Engineer: A phenylalanine on one helix of our target, a bacterial SpoIIAA-like protein, touches all three CDR loops of the starting nanobody.

The target is: MTDLKVIKTDWEPANRLIVTHISGDLDKEDVIRWEESLQAALDQVEDGGTFRIFVNLHGFTALNFDAHKHFRNIIPLTLAEYGWRVGYVAMFEEEASGLVLSSKRNIRCLAAAHCHQDETKIAKYESLYSSPNERFFTDPEMAEAWIRSIA

The starting binder is: QVQLVESGGGLVQAGGSLRLSCAASGLTFSDYELGWFRQAPGKEREFVAAIDVGGSTNYADSVKGRFTISRDNSKNTQYLQMNSLKPEDTAVYYCAAFLPRDSAFYEPDIYWGQGTQVTVSS

Computed backbone of the complex, before any changes:
Amino acid sequence: MTDLKVIKTDWEPANRLIVTHISGDLDKEDVIRWEESLQAALDQVEDGGTFRIFVNLHGFTALNFDAHKHFRNIIPLTLAEYGWRVGYVAMFEEEASGLVLSSKRNIRCLAAAHCHQDETKIAKYESLYSSPNERFFTDPEMAEAWIRSIA
Amino acid sequence: QVQLVESGGGLVQAGGSLRLSCAASGLTFSDYELGWFRQAPGKEREFVAAIDVGGSTNYADSVKGRFTISRDNSKNTQYLQMNSLKPEDTAVYYCAAFLPRDSAFYEPDIYWGQGTQVTVSS
């Protein structure tokens, strides 16, 4: 038994919360499955609705360049369709210059929590790219408590 | 201090071959996925080839069957054999080393070489 992969996205309508979770050593096909699970959850949000998102990457590793490159674009491009510009997209000049915010089905993203085990990178992102409604955590329990508290 | 240094670039006629080399100091290639990227004038840097620590390879569709990546961990060096070259292969080619386990957040930890020019004339 080598690695247990987690790819799961849930929509909690009572809390207006999408919880998306990947962990384990993922290749590009796994990352595509994750993108599909995120889209499926977003399809459940009613037209004109709102959501917050918890992006839980704790335990996630991309297996190769190709997987990482695909992975990196999913959250910025997806949330932009719902009117949300992630704070860290400015780090990626090409993505930032071409990013177009829209309001797909009049649905709006209102907040994002991001979680990953890399303490150095999380501290950097929290310092440079966080905002009142977007934060970065190493502890998934703290991230979940925070994203649930702002609504 | 990490350095990746490419060599082997140059001018070649269409249909010809070149072999690029990349030697590293300050890191041990055997722990890394290795790769090659290229950037043509006015275009974005694009993926060409990669080889993981176990030796499995992956290629961009545009180079499959013509390019071969390899590694020699005893020399801390990787190679890109480029055959059947076309004018559209003209670019600066960059050596890269990627440590996926430690770089899985949004910003990867990638070490880059300085690049070597490959020019393919018709």

Numbering is sequential along each chain, with no antibody scheme. How do they meet?

Analyst: Every structure and binding effect here is a computed guess, presumably reasonable but never measured. Your phenylalanine is target Phe65. Nearby, the binder's CDR3 lays Phe105 and Tyr106 against a largely aromatic target patch that includes Leu57, Phe71, Tyr88, His114 and Tyr125.

Engineer: What does the first round, Phe98→Ile + Glu107→Asp in CDR3, do?

Analyst: Predicted affinity increases, so this becomes the parent, the design that later changes build on. Ile98 keeps target Phe65 but gives up Asn64 and His68. The shorter Asp107 retains the salt bridge to target Lys124, adds one to Lys121, and gains a side-chain hydrogen bond to Tyr125. Either change could be responsible.

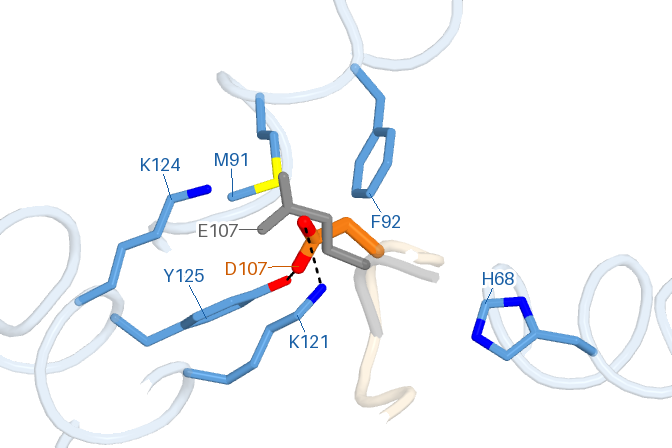
Glu107→Asp, with the old side chain gray, the new one orange and target residues, including Lys121, Lys124 and Tyr125, blue. The close-ups each come from a single predicted structure, whose polar contacts are dashed; only those that persist from model to model count as bonds in the text.

Engineer: And Leu99→Tyr, in the same loop?

Analyst: It is inferior by the score, and the parent stays. Leucine rests against target Ala62, Asn64 and His68, whereas tyrosine finds no lasting contact. The ring may be too bulky for that spot.

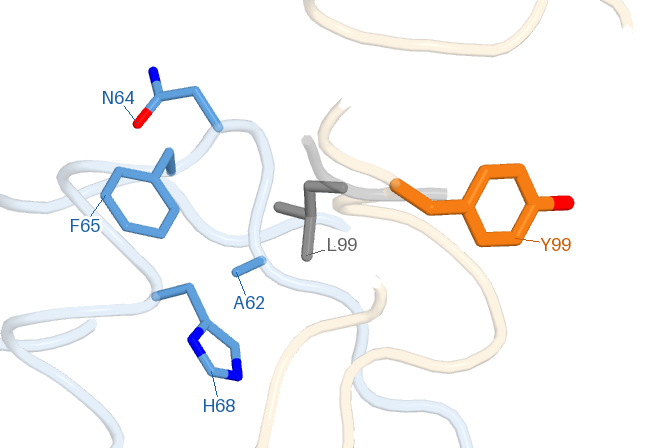
Leu99→Tyr beside target Ala62, Asn64, Phe65 and His68.

Engineer: What about Ile98→Val + Leu99→Phe?

Analyst: The predicted effect is strongly negative, so both are dropped. The parent uses these positions to touch target Ala62, Asn64, Phe65 and His68, but the variant cannot be placed reliably. Another ring at 99 may be the trouble, though the smaller residue at 98 could contribute.

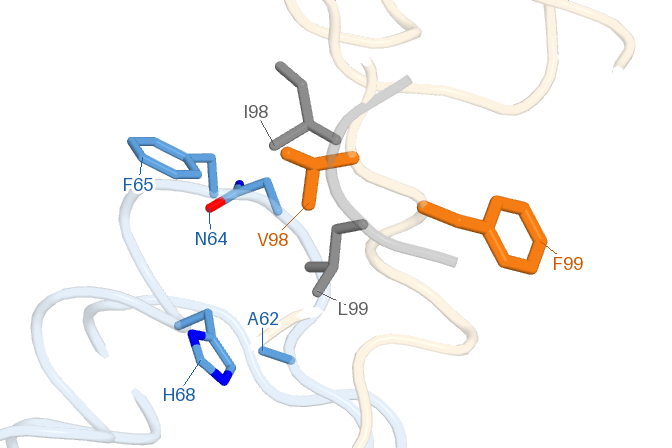
Ile98→Val + Leu99→Phe near target Ala62, Asn64, Phe65 and His68.

Engineer: How does Pro108→Ile, further along CDR3, fare?

Analyst: It is about level by the score, and proline stays. Isoleucine adds target Phe65 to the existing His68 contact, while binder Asp107 loses its salt bridge to target Lys124. Gains and losses may cancel.

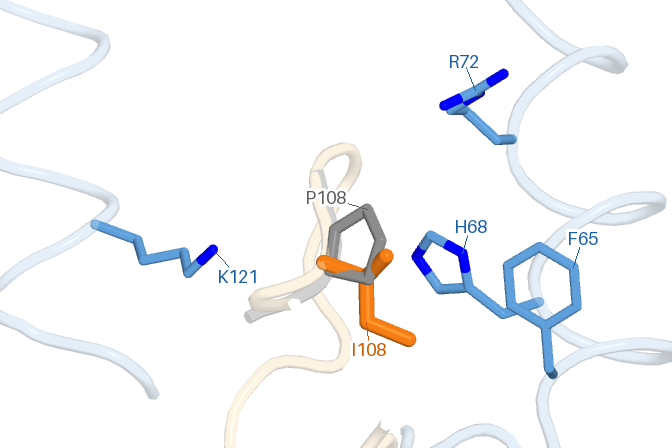
Pro108→Ile with target Phe65, His68, Arg72 and Lys121.

Engineer: What happens with Ile98→Gly?

Analyst: Predicted affinity decreases sharply, so isoleucine remains. No dependable binding arrangement emerges. Glycine removes the side chain that meets target Phe65, and its flexibility may also loosen the base of CDR3.

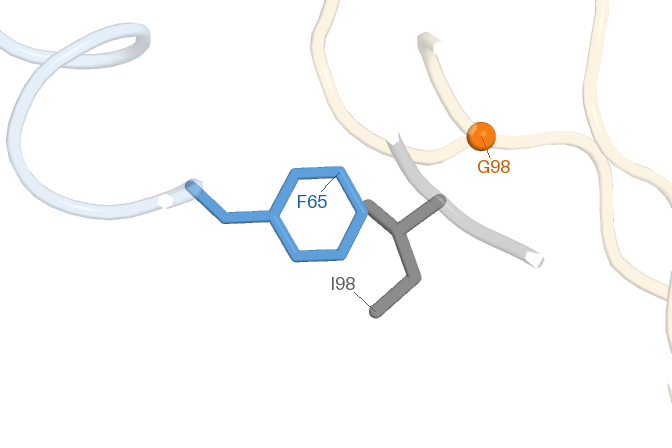
Ile98→Gly beside target Phe65.

Engineer: And Pro100→Leu?

Analyst: That is superior by the score and becomes the parent. Proline has no stable contact here in CDR3, while leucine reaches target Asn64 and His68. The added packing plausibly helps, as might releasing proline's backbone constraint.

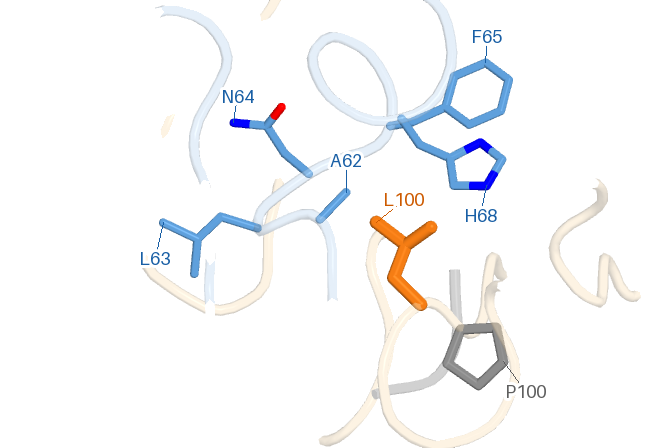
Pro100→Leu near target Asn64, Phe65 and His68.

Engineer: Over in CDR2, what does Asn58→Ala do?

Analyst: The predicted effect is neutral, and the parent stands. Asparagine only grazes target Asp66, whereas alanine sits against it, and binder framework residue Phe47 picks up target Phe65. These contacts apparently add little.

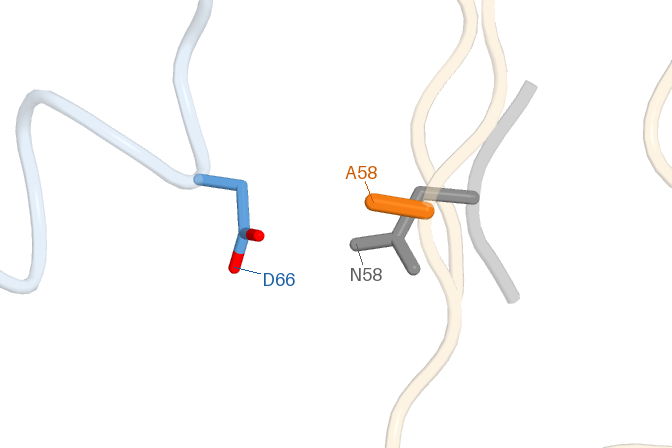
Asn58→Ala beside target Asp66.

Engineer: How about Ser103→Asn + Tyr106→Arg in CDR3?

Analyst: It is far inferior by the score and is discarded. In the parent, Ser103 merely brushes target Asp118 and Lys121, while Tyr106 nestles in the aromatic patch and hydrogen-bonds to target His114. The variant has no trustworthy placement. A charge in that patch is a likely cause, but the changes are not separated.

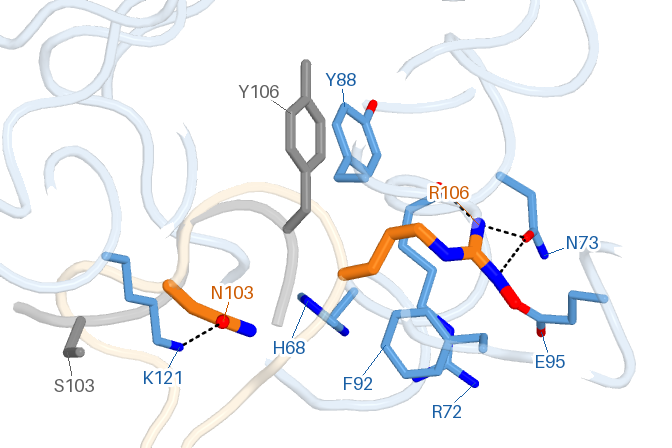
Ser103→Asn + Tyr106→Arg with target His68, Arg72, Tyr88 and Phe92.

Engineer: What comes of Asn58→Ala + Asp102→Ser + Pro108→Val?

Analyst: Predicted affinity increases greatly, and all three enter the parent. Ala58 again meets target Asp66. Ser102, like the aspartate, only skims target Asp118, and Val108 touches target Phe65 and His68, as proline does in the outgoing parent. Removing a negative charge near Asp118 or freeing the backbone might help, but the contacts don't explain so large a gain.

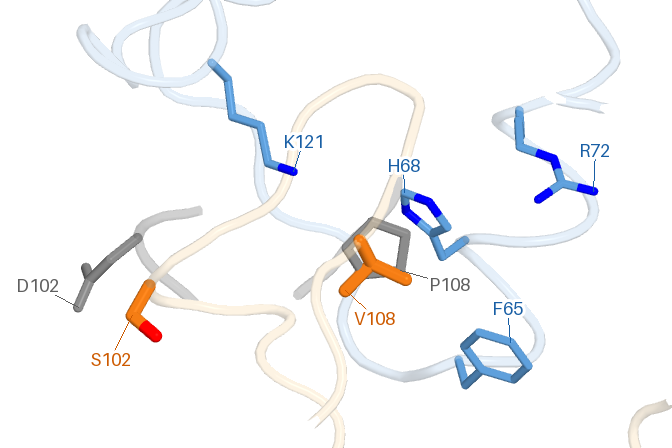
Pro108→Val + Asp102→Ser with target Phe65, His68, Arg72 and Lys121.

Engineer: And Leu100→Thr + Ser103→Asn + Tyr106→His?

Analyst: The predicted effect is negative, so none is kept. Thr100 trades target His68 for Ala62, and Asn103 settles against target Asp118. His106 hydrogen-bonds to target Tyr88 but loses Leu57 and His114. The smaller ring may fill the patch less well, though its share of the loss is unknown.

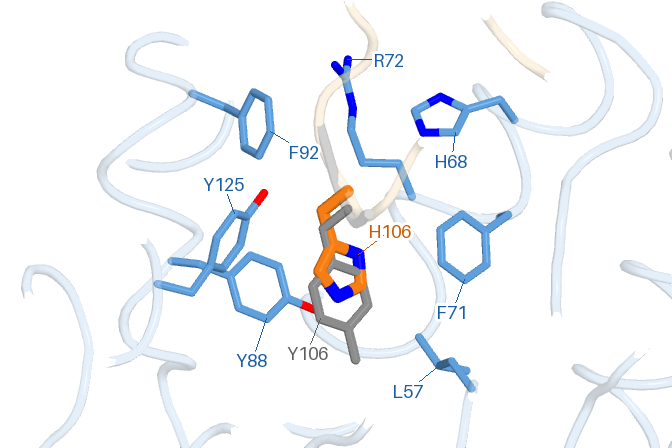
Tyr106→His among target Leu57, Phe71, Tyr88, Phe92 and Tyr125.

Engineer: What does Leu100→Val do?

Analyst: The predicted effect is positive, giving a new parent. Valine keeps target Asn64 and His68 and adds Phe65, while binder Phe105 regains a backbone hydrogen bond to target His68. A compact, branched hydrophobe seems to seat the loop better.

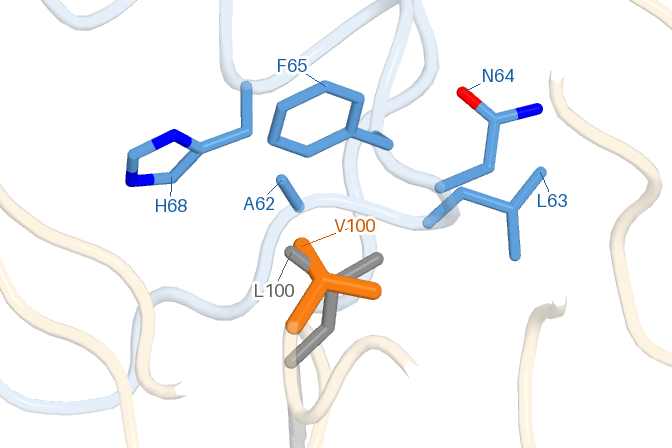
Leu100→Val near target Asn64, Phe65 and His68.

Engineer: What about the reversal Ala58→Asn?

Analyst: Predicted affinity is essentially unchanged, and alanine stays. Either residue lies against target Asp66. This suggests that the earlier triple change owes its gain to Ser102, Val108 or both.

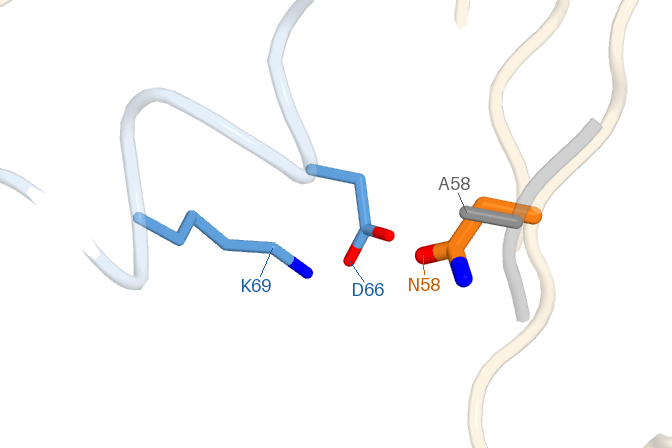
Ala58→Asn beside target Asp66 and Lys69.

Engineer: How does Ala58→Lys + Val100→Arg + Tyr106→Phe compare?

Analyst: It is far inferior by the score, so the parent holds. Lys58 and Arg100 form salt bridges to target Asp66 and Asp25, respectively, but the binder shifts. Arg100 abandons target Asn64, Phe65 and His68. Phe106, lacking the hydroxyl that bonds to target His114, also leaves Leu57 and Phe71 and moves toward Arg72 and Glu95. The new charge pairs apparently cannot offset those losses, though no single change can be blamed.

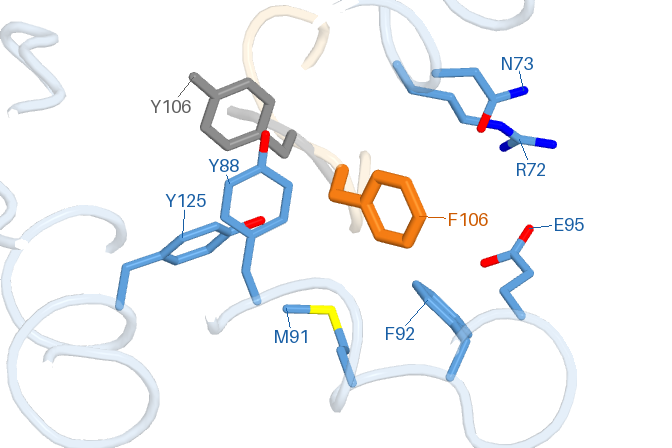
Tyr106→Phe with target Arg72, Tyr88, Phe92, Glu95 and Tyr125.

Engineer: And Tyr106→Trp by itself?

Analyst: Predicted affinity decreases steeply, and tyrosine is retained. Tryptophan loses target Leu57, Phe71 and the His114 hydrogen bond, lying instead against Arg72, Phe92 and Glu95. Being aromatic seems insufficient here, where tyrosine's size and hydroxyl probably both matter.

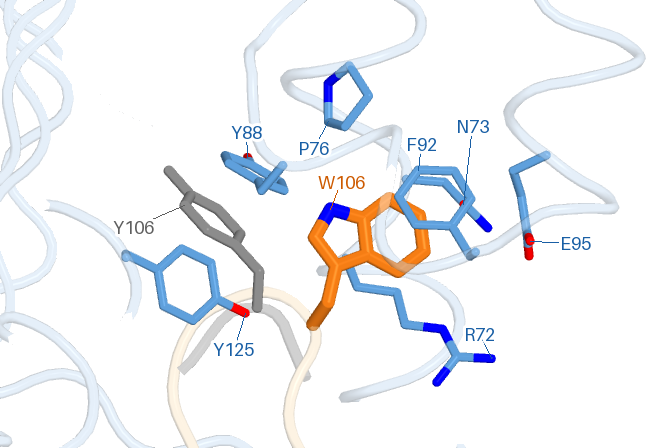
Tyr106→Trp with target Arg72, Asn73, Tyr88, Phe92 and Glu95.

Engineer: What follows from Asp107→Val?

Analyst: The predicted effect is strongly negative, so aspartate stays. Valine still touches target Met91 and Phe92, but cannot make the salt bridge to Lys121 or the side-chain hydrogen bond to Tyr125. Those polar links appear to be what this position contributes.

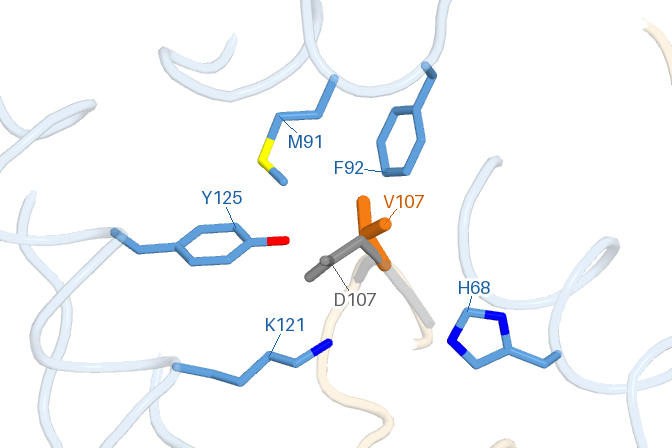
Asp107→Val among target Met91, Phe92, Lys121 and Tyr125.

Engineer: How about Phe105→Leu + Tyr106→Glu?

Analyst: The pair is far inferior by the score and is not adopted. The binder moves, and Leu105 loses the phenylalanine's contacts with target Leu57, His116, Lys121 and Ile122. Glu106 leaves the aromatic patch to pair with target Lys121 and Lys124. Losing the rings' packing probably outweighs those salt bridges, though neither change is isolated.

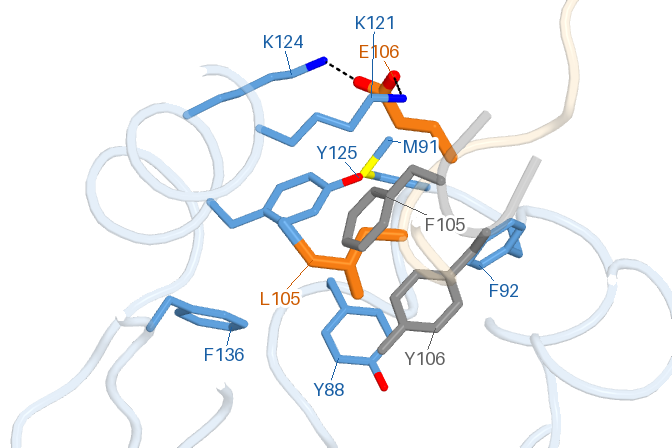
Phe105→Leu + Tyr106→Glu, with the old binder laid onto the new pose, near target Tyr88, Lys121, Lys124, Tyr125 and Phe136.

Engineer: Which design comes out best overall?

Analyst: The parent from the Leu100→Val round, which is far superior to the start by the score and has a confidently predicted interface. It carries Asn58→Ala + Phe98→Ile + Pro100→Val + Asp102→Ser + Glu107→Asp + Pro108→Val.

Its sequence is: QVQLVESGGGLVQAGGSLRLSCAASGLTFSDYELGWFRQAPGKEREFVAAIDVGGSTAYADSVKGRFTISRDNSKNTQYLQMNSLKPEDTAVYYCAAILVRSSAFYDVDIYWGQGTQVTVSS

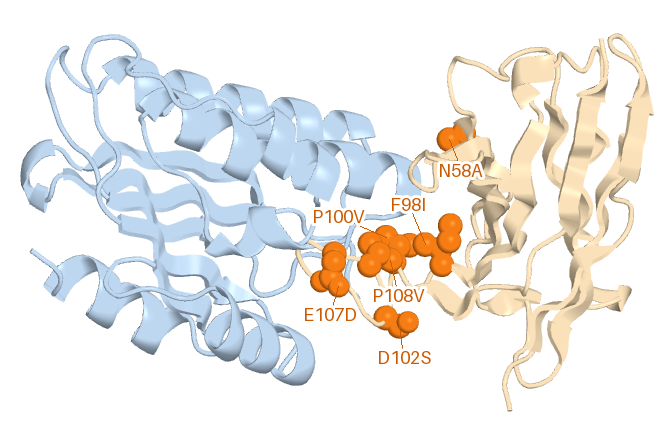
The whole final complex, with the target pale blue, the binder pale orange and side chains that differ from the start as orange spheres.

Engineer: So what does this target want from a binder?

Analyst: The predictions favor an interface carried by CDR3. Tyrosine at binder position 106 fills the aromatic patch and bonds to target His114, while aspartate at 107 engages target Lys121 and Tyr125. Phenylalanine at 105 packs broadly beside them, although it is never changed alone.

Around target Phe65 and His68, they favor aliphatic binder residues: Ile98, Leu99, Val100 and Val108, with the evidence for Val108 shared with Ser102. Position 58 accepts alanine or asparagine. They disfavor glycine at 98, aromatic rings at 99, valine in place of the acid at 107, and every tried design that replaces Tyr106, even those that gain salt bridges.